Q: The target is small ribosomal subunit protein bS6: MRKYETVFIVNPDLDDEATEAVVEKILDTINNTKGEVVKADKWGTKKLAYEVQDYKAGYYTVVNFKGEAETVDELERVYRITDTILKFLILKDEE

The starting binder is a nanobody: DVQLQASGGGSVQAGGSLRLSCVASQNISNFELMGWYRQVPGSQRERVALIFGGIAAYAGSVEGRFTISRDNAKNSIYLQMNNLKPEDSAVYYCRAYIGRNYWGQGTQVTVSS

Predicted starting complex, target first:
């Protein structure tokens, strides 16, 4: 397994339950693809310095995980089809 | 290859302020993620503040006291730390991501009561 970090921004208009469901979907994607969630930091809704898809805020989550190539591939696929995720980044943790 | 040089650490009394600086060896306008992390000996490095997607976000323990910022003209990011507490004592590392991770060498912050 390799170490990764992913950061993603969720639509701020969702209520707490819907927001939790989106975050859980991402964590489950990692766990269901031979990955392991190490840490998840839910930093909450923050104001954006500029608009992301016509939004001036977003729910900010950062996840450290371990995974395989299939973990990263499926995570990226899920991000791209989940319209409540406004922006994302997957980083390899080389240290 | 990007090099990051962190500075601005030091010793202060509780309630004091410090401003950390991190100078990059190249233009930072296209960096995908930048941030500040801190580490106490014997513990894992923890996230303090990040800039991603045009937003600044903070760990709950520092929100309202710390401000991350960037100055593209100086190829620098900063961490303004106000109302410092003894639990803020740590080595602070700056981080940048553009294709891969780059880390600064760290700067020590010591807050005495």
């Amino acid at each position: 397994m390799r170490k990764y970090e992913t950061v993603f921004i969720v639509n701020p208009d969702l209520d707490d339950e819907a927001t939790e469901a989106v975050v859980e979907k991402i964590l489950d994607t990692i766990n269901n693809t031979k990955g392991e969630v190490v840490k998840a930091d839910k930093w909450g809704t923050k104001k954006l310095a500029y608009e992301v898809q016509d939004y001036k805020a977003g729910y900010y989550t950062v996840v450290n995980f371990k995974g395989e190539a299939e973990t990263v591939d499926e995570l990226e696929r899920v991000y791209r089809i989940t319209d409540t995720i406004l922006k994302f980044l997957i980083l390899k943790d080389e240290e | 290859d990007v090099q990051l040089q962190a500075s601005g650490g030091g010793s202060v009394q509780a309630g004091g302020s410090l401003r950390l600086s991190c100078v990059a060896s190249q233009n930072i306008s296209n960096f995908e993620l930048m941030g500040w992390y801190r580490q106490v000996p014997g513990s894992q490095r923890e996230r303090v503040a990040l800039i991603f997607g045009g937003i600044a976000a903070y760990a709950g323990s520092v929100e309202g006291r710390f401000t991350i910022s960037r100055d593209n003209a100086k190829n620098s990011i900063y961490l303004q730390m106000n109302n410092l507490k003894p639990e803020d004592s740590a080595v602070y590392y700056c981080r940048a991501y553009i294709g891969r991770n780059y880390w600064g060498q760290g700067t020590q912050v010591t807050v005495s009561s």

Where do they meet?

A: On the target's sheet and adjoining loops. Binder CDR2 covers target Val7, Ile9, Trp43 and Tyr60, while CDR3 reaches target Glu5 and Leu91. Framework Arg47 forms salt bridges with target Glu5 and Asp41. Numbering is sequential along each chain, not an antibody scheme. All structures and outcomes here are computed predictions, with nothing measured.

Q: What does Ile55Met/Tyr58Val do in the binder's CDR2?

A: It ranks higher and becomes the incumbent, the design that subsequent rounds build on until one beats it. Met55 keeps isoleucine's contacts and adds target Gly58, while Val58 gains a backbone hydrogen bond to target Lys46. Either substitution could be responsible.

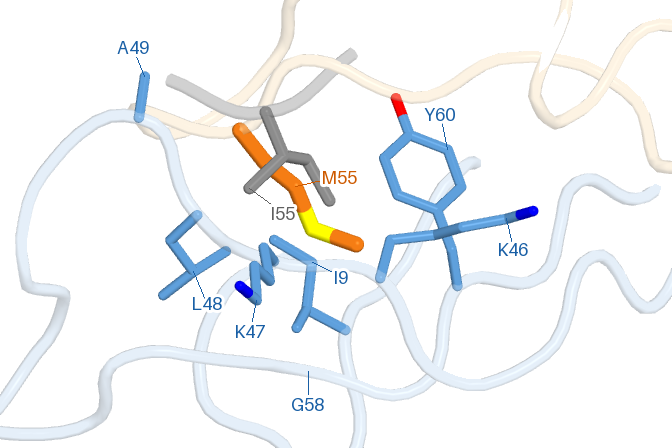
Ile55Met beside target Ile9, Leu48, Gly58 and Tyr60, with the old side chain gray, the new orange and target residues blue. Only one of the repeated predictions is pictured each time, with dashes for its possible hydrogen bonds; the text goes by what most predictions agree on, which may be fewer bonds.

Q: And Leu50Phe/Arg95Tyr, in CDR2 and CDR3?

A: The pair is expected to hurt. Phe50 adds contacts with target Val7 and Val62, but Tyr95 loses the salt bridge to target Glu5, and binder Arg47 loses its bridge to Asp41. The extra packing apparently cannot compensate.

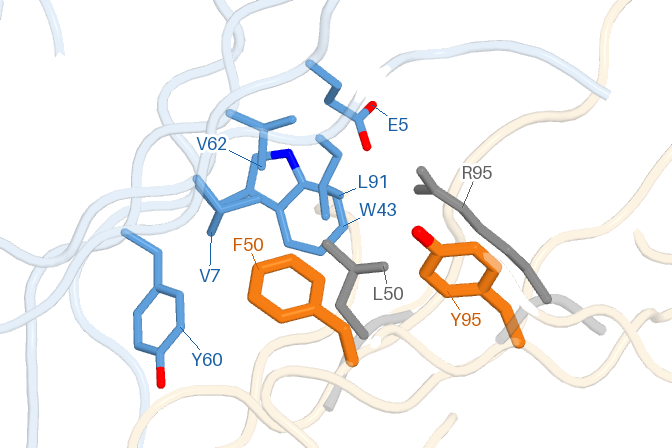
Leu50Phe/Arg95Tyr with target Glu5, Val7, Trp43 and Val62.

Q: What about Glu32Phe/Gly54Val, in CDR1 and CDR2?

A: It scores far below the incumbent. Position 32 still touches target Leu89. Val54 leans on target Tyr50 but loses glycine's backbone hydrogen bonds to Ala49 and Tyr50, a possible cost that cannot be separated from the effect of Phe32.

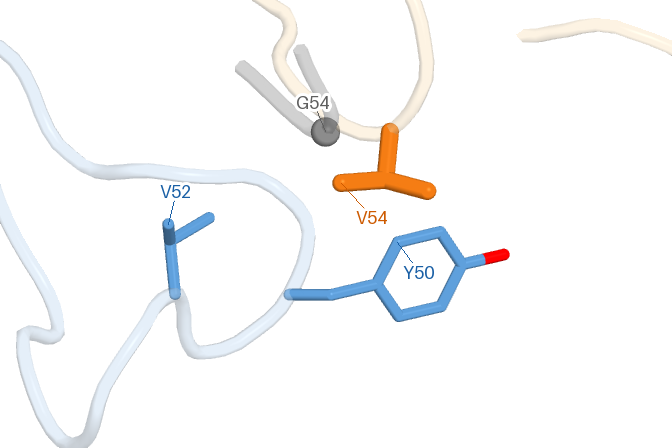
Gly54Val near target Tyr50 and Val52.

Q: How does Tyr97Phe fare in CDR3?

A: It is predicted to bind more weakly. Both rings rest against target Leu91, so the contacts don't explain the preference for the hydroxyl.

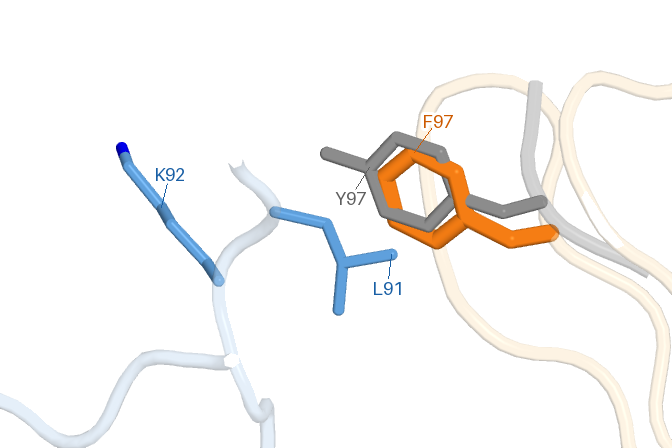
Tyr97Phe beside target Leu91 and Lys92.

Q: And Glu32Phe/Ala57Trp?

A: That ranks far lower, with no reliable placement of the binder. Its small Ala57 sits against target Trp43, Lys46 and Tyr60, where tryptophan may not fit, though Phe32 could also be to blame.

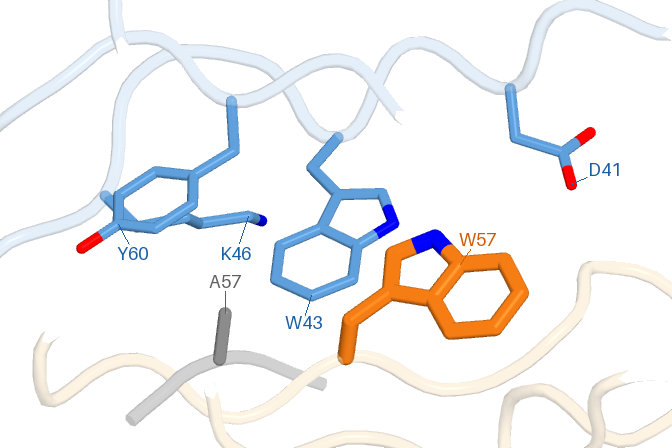
Ala57Trp with target Trp43, Lys46 and Tyr60.

Q: What does Gly54Glu do alone?

A: It is predicted to be tolerated, ranking about level, and the incumbent stays. Glu54 only grazes target Tyr50 and loses glycine's backbone bonds, which suggests they are dispensable at this stage.

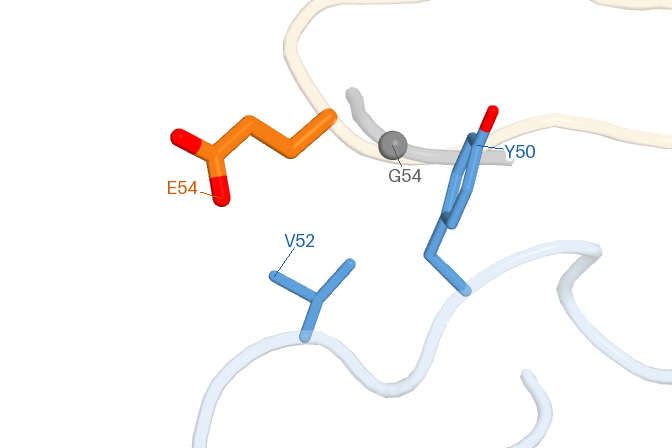
Gly54Glu near target Tyr50 and Val52.

Q: And Leu50Glu/Ile51Leu in CDR2?

A: This scores above the incumbent and replaces it. Position 50 trades hydrophobic contact with target Trp43 and Tyr60 for a hydrogen bond to that tyrosine, which may outweigh repulsion from nearby target Glu5. Position 51 makes no consistent contact either way, though it could act indirectly. Binder Tyr97 also gains a hydrogen bond to the backbone of target Lys92.

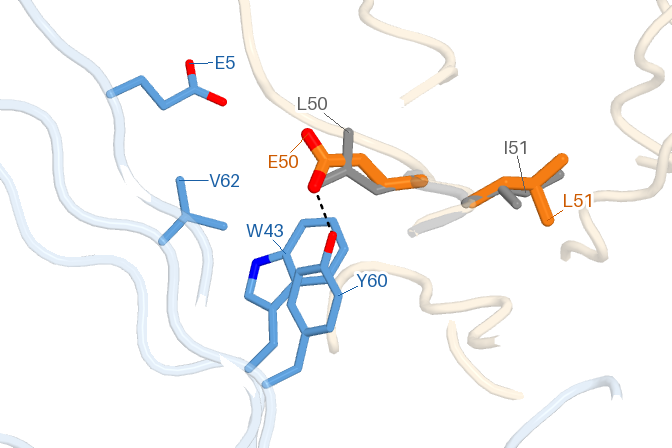
Leu50Glu/Ile51Leu with target Glu5, Trp43 and Tyr60.

Q: What about Gly53Phe/Tyr97Arg?

A: It is predicted to be very damaging. Phe53 makes firmer contact than glycine, with target Tyr50 and Lys87. Arg97 stays against target Leu91, but both it and binder Asn101 lack the former bonds to target Lys92. Either substitution may carry the cost.

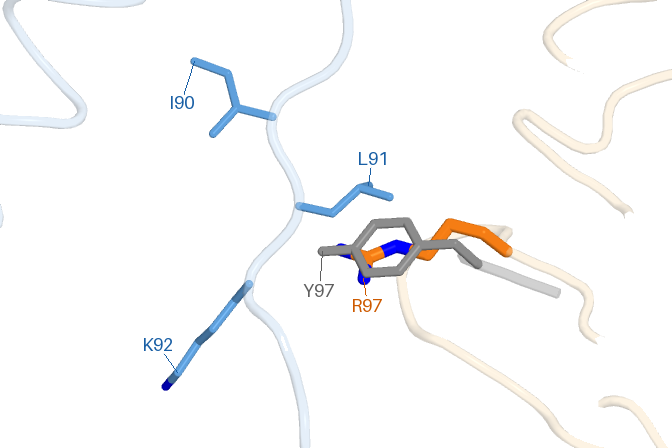
Tyr97Arg beside target Ile90, Leu91 and Lys92.

Q: And Phe52Ile in CDR2?

A: It ranks lower. Phenylalanine spans target Val7, Ile9, Tyr60, Lys87, Phe88 and Leu89, whereas isoleucine misses Ile9 and Phe88. This broad, largely hydrophobic patch seems to reward the ring's reach.

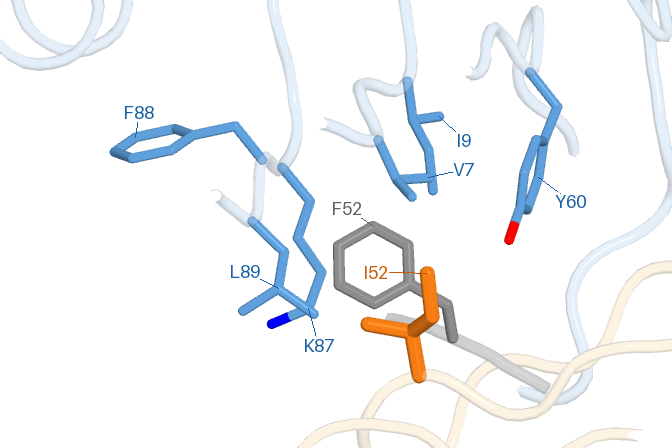
Phe52Ile with target Val7, Ile9, Phe88 and Leu89.

Q: How does Met55Leu fare?

A: It is predicted to bind much more tightly and becomes the incumbent. Leucine keeps methionine's contacts, including target Ile9, Leu48 and Tyr60, and adds target Tyr55. Binder residues 52 to 54 gain backbone hydrogen bonds to target Tyr50 and Tyr55, so leucine's shape plausibly seats the whole loop better.

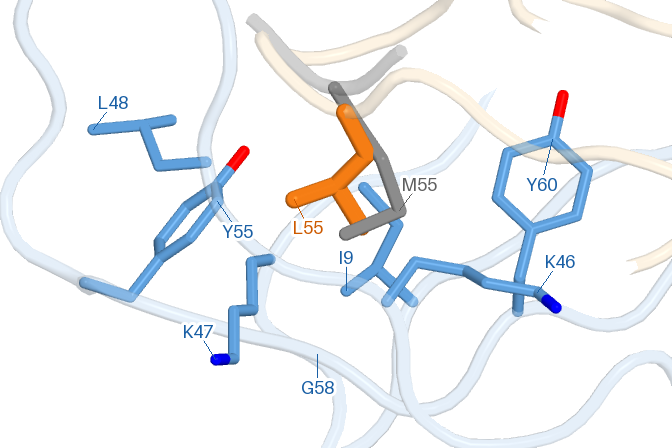
Met55Leu among target Ile9, Leu48, Tyr55 and Tyr60.

Q: What about the reversal Glu50Leu?

A: It scores far below the incumbent. Leucine touches target Trp43 but cannot hydrogen bond to Tyr60, and binder Phe52 and Gly53 lose their backbone bonds. This isolates position 50: glutamate is favored despite the neighboring negative charge.

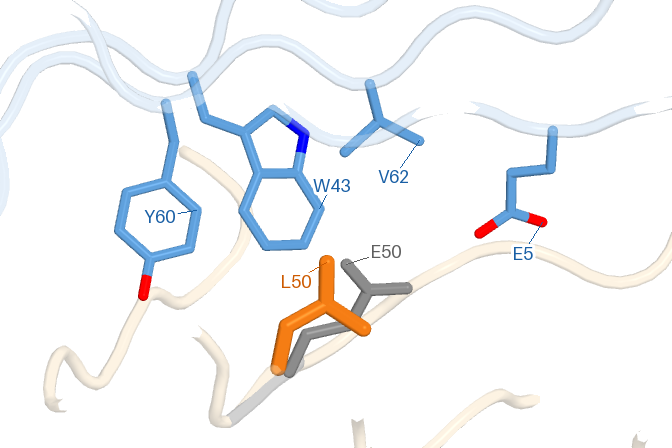
Glu50Leu with target Glu5, Trp43 and Tyr60.

Q: And Val58Ile/Arg95Phe?

A: The pair is expected to hurt greatly. Ile58 makes a backbone bond to target Lys46, but Phe95 exchanges the salt bridge with target Glu5 for contact with Leu91. The lost charge is a likely cause, though it is not isolated.

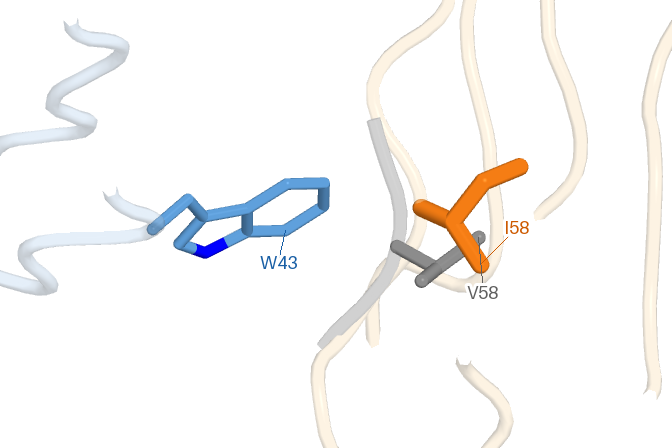
Val58Ile near target Trp43.

Q: What does Leu55Phe/Ala59Pro do in CDR2?

A: It ranks far lower. Phe55 gains target Lys47 but loses Tyr55, while Pro59 touches target Trp43 as alanine does. The bulkier ring or proline's constrained backbone could shift the binder, whose Arg47 releases target Asp41 and Asn64.

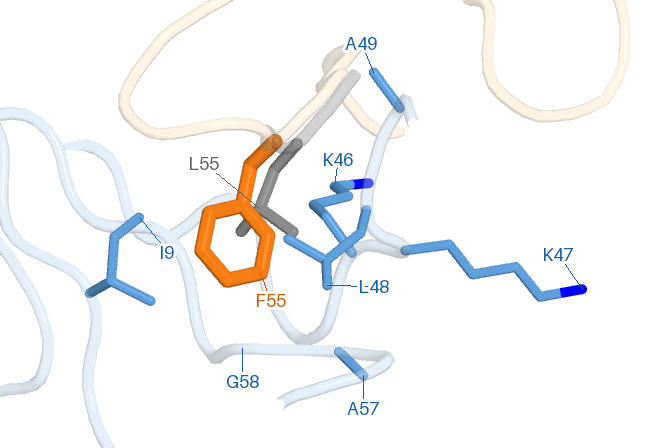
Leu55Phe among target Ile9, Lys46, Lys47 and Leu48.

Q: And Ala59Val/Tyr97Met?

A: It is predicted to bind much more weakly. Val59, though larger than alanine, only brushes target Trp43. Met97 keeps target Leu91 but has no hydroxyl to offer the Lys92 backbone. Both changes may contribute.

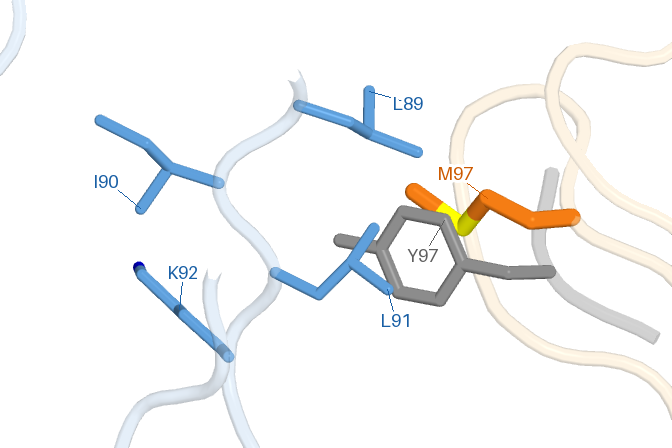
Tyr97Met beside target Leu89, Leu91 and Lys92.

Q: What about Tyr97Thr alone?

A: It is predicted to be very damaging. Threonine still touches target Leu91, but the bond to Lys92 disappears, presumably because its hydroxyl cannot reach. Binder Arg47 and Phe52 also lose polar contacts.

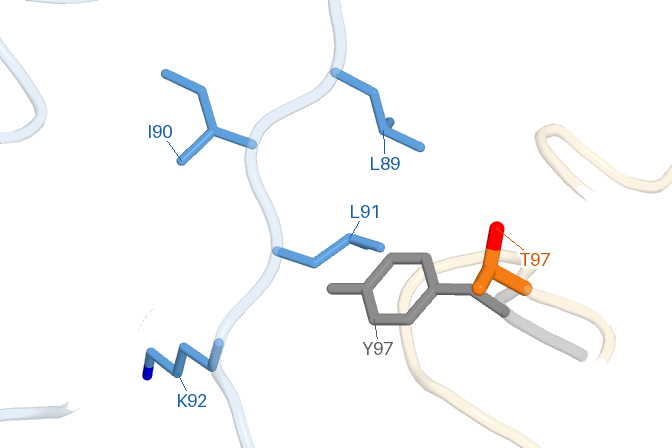
Tyr97Thr beside target Leu89, Leu91 and Lys92.

Q: And Leu33Ser/Phe52Tyr, in CDR1 and CDR2?

A: That scores far below the incumbent. Position 33 has only marginal contact either way. Tyr52 hydrogen bonds to the backbone of target Phe88 and Leu89 but loses target Tyr60 and Tyr50. Satisfying its hydroxyl may displace the ring, though serine could matter too.

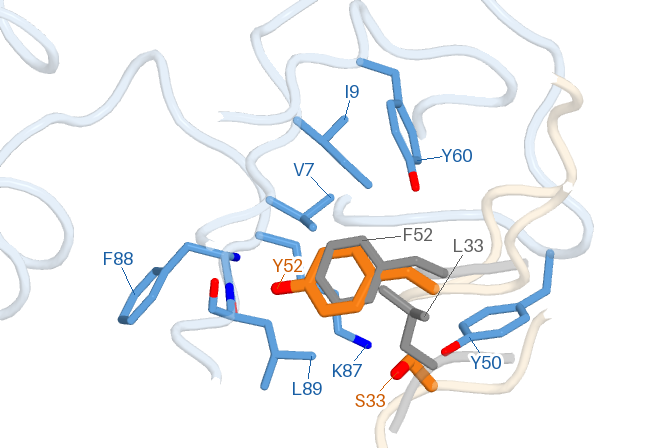
Leu33Ser/Phe52Tyr with target Tyr50, Tyr60, Phe88 and Leu89.

Q: How does Arg95Lys fare?

A: It ranks about the same, so arginine stays. Lysine preserves the salt bridge to target Glu5, suggesting that positive charge matters more here than exact shape.

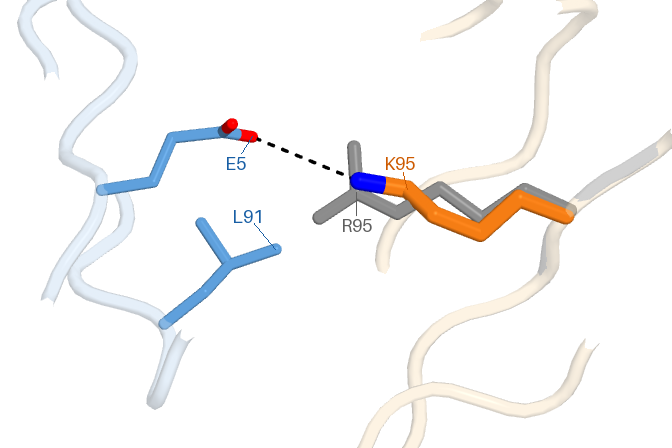
Arg95Lys near target Glu5 and Leu91.

Q: And Leu55Phe/Tyr97Ile?

A: It is expected to hurt badly. Phe55 loses target Lys46, Tyr55 and Tyr60, while Ile97 adds target Leu89 but drops the bond to Lys92. Poorer fit at either site could explain it.

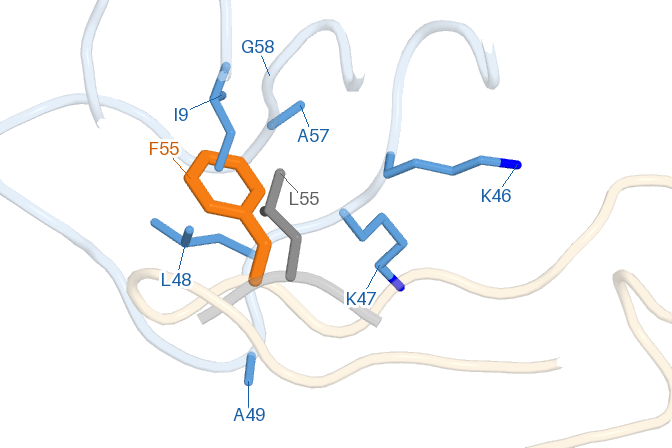
Leu55Phe with target Ile9, Leu48, Ala57 and Gly58.

Q: What does Gly53Arg do?

A: It ranks far lower. Arginine reaches target Lys87 but loses glycine's backbone bond to target Tyr55, and its loop neighbors lose bonds to target Tyr50. The turn may need glycine's small size or flexibility.

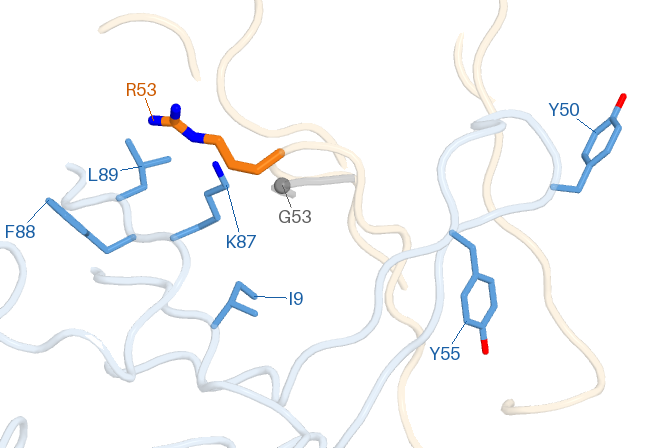
Gly53Arg near target Tyr50, Tyr55 and Lys87.

Q: Which design ranks highest overall?

A: The one carrying Leu50Glu/Ile51Leu/Ile55Leu/Tyr58Val, which scores far above the start and has a confidently predicted interface: DVQLQASGGGSVQAGGSLRLSCVASQNISNFELMGWYRQVPGSQRERVAELFGGLAAVAGSVEGRFTISRDNAKNSIYLQMNNLKPEDSAVYYCRAYIGRNYWGQGTQVTVSS

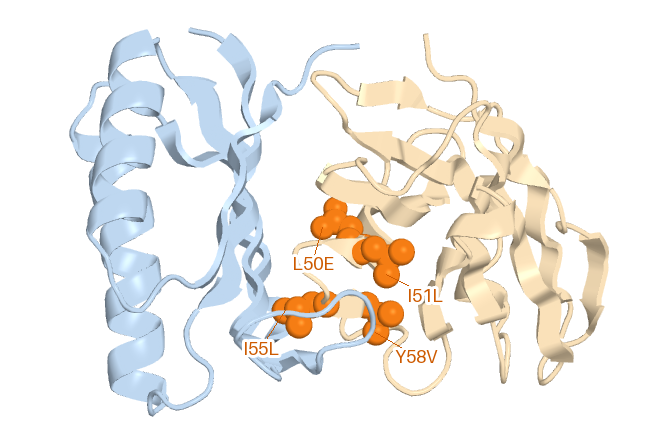
The final complex, with the target pale blue, the binder pale orange and side chains that differ from the start as orange spheres.

Q: What does this target want from a binder?

A: The predictions favor a closely fitted CDR2, with Phe52 and Leu55 covering the hydrophobic surface around target Ile9, Gly53 in the turn, and Glu50 hydrogen bonding to target Tyr60. In CDR3 they favor a positive residue at 95 facing target Glu5, and Tyr97 lying on target Leu91 while reaching the Lys92 backbone. Framework Arg47 is never substituted, but its links to target Asp41 and Asn64 vanish in many lower-ranked designs.

They disfavor leucine at 50, isoleucine at 52, bulk at 53 and every replacement tried at 97. Aromatics at 32, 55 or 95, tyrosine at 52 and larger residues at 57 or 59 also look unfavorable, though that evidence comes only from paired substitutions.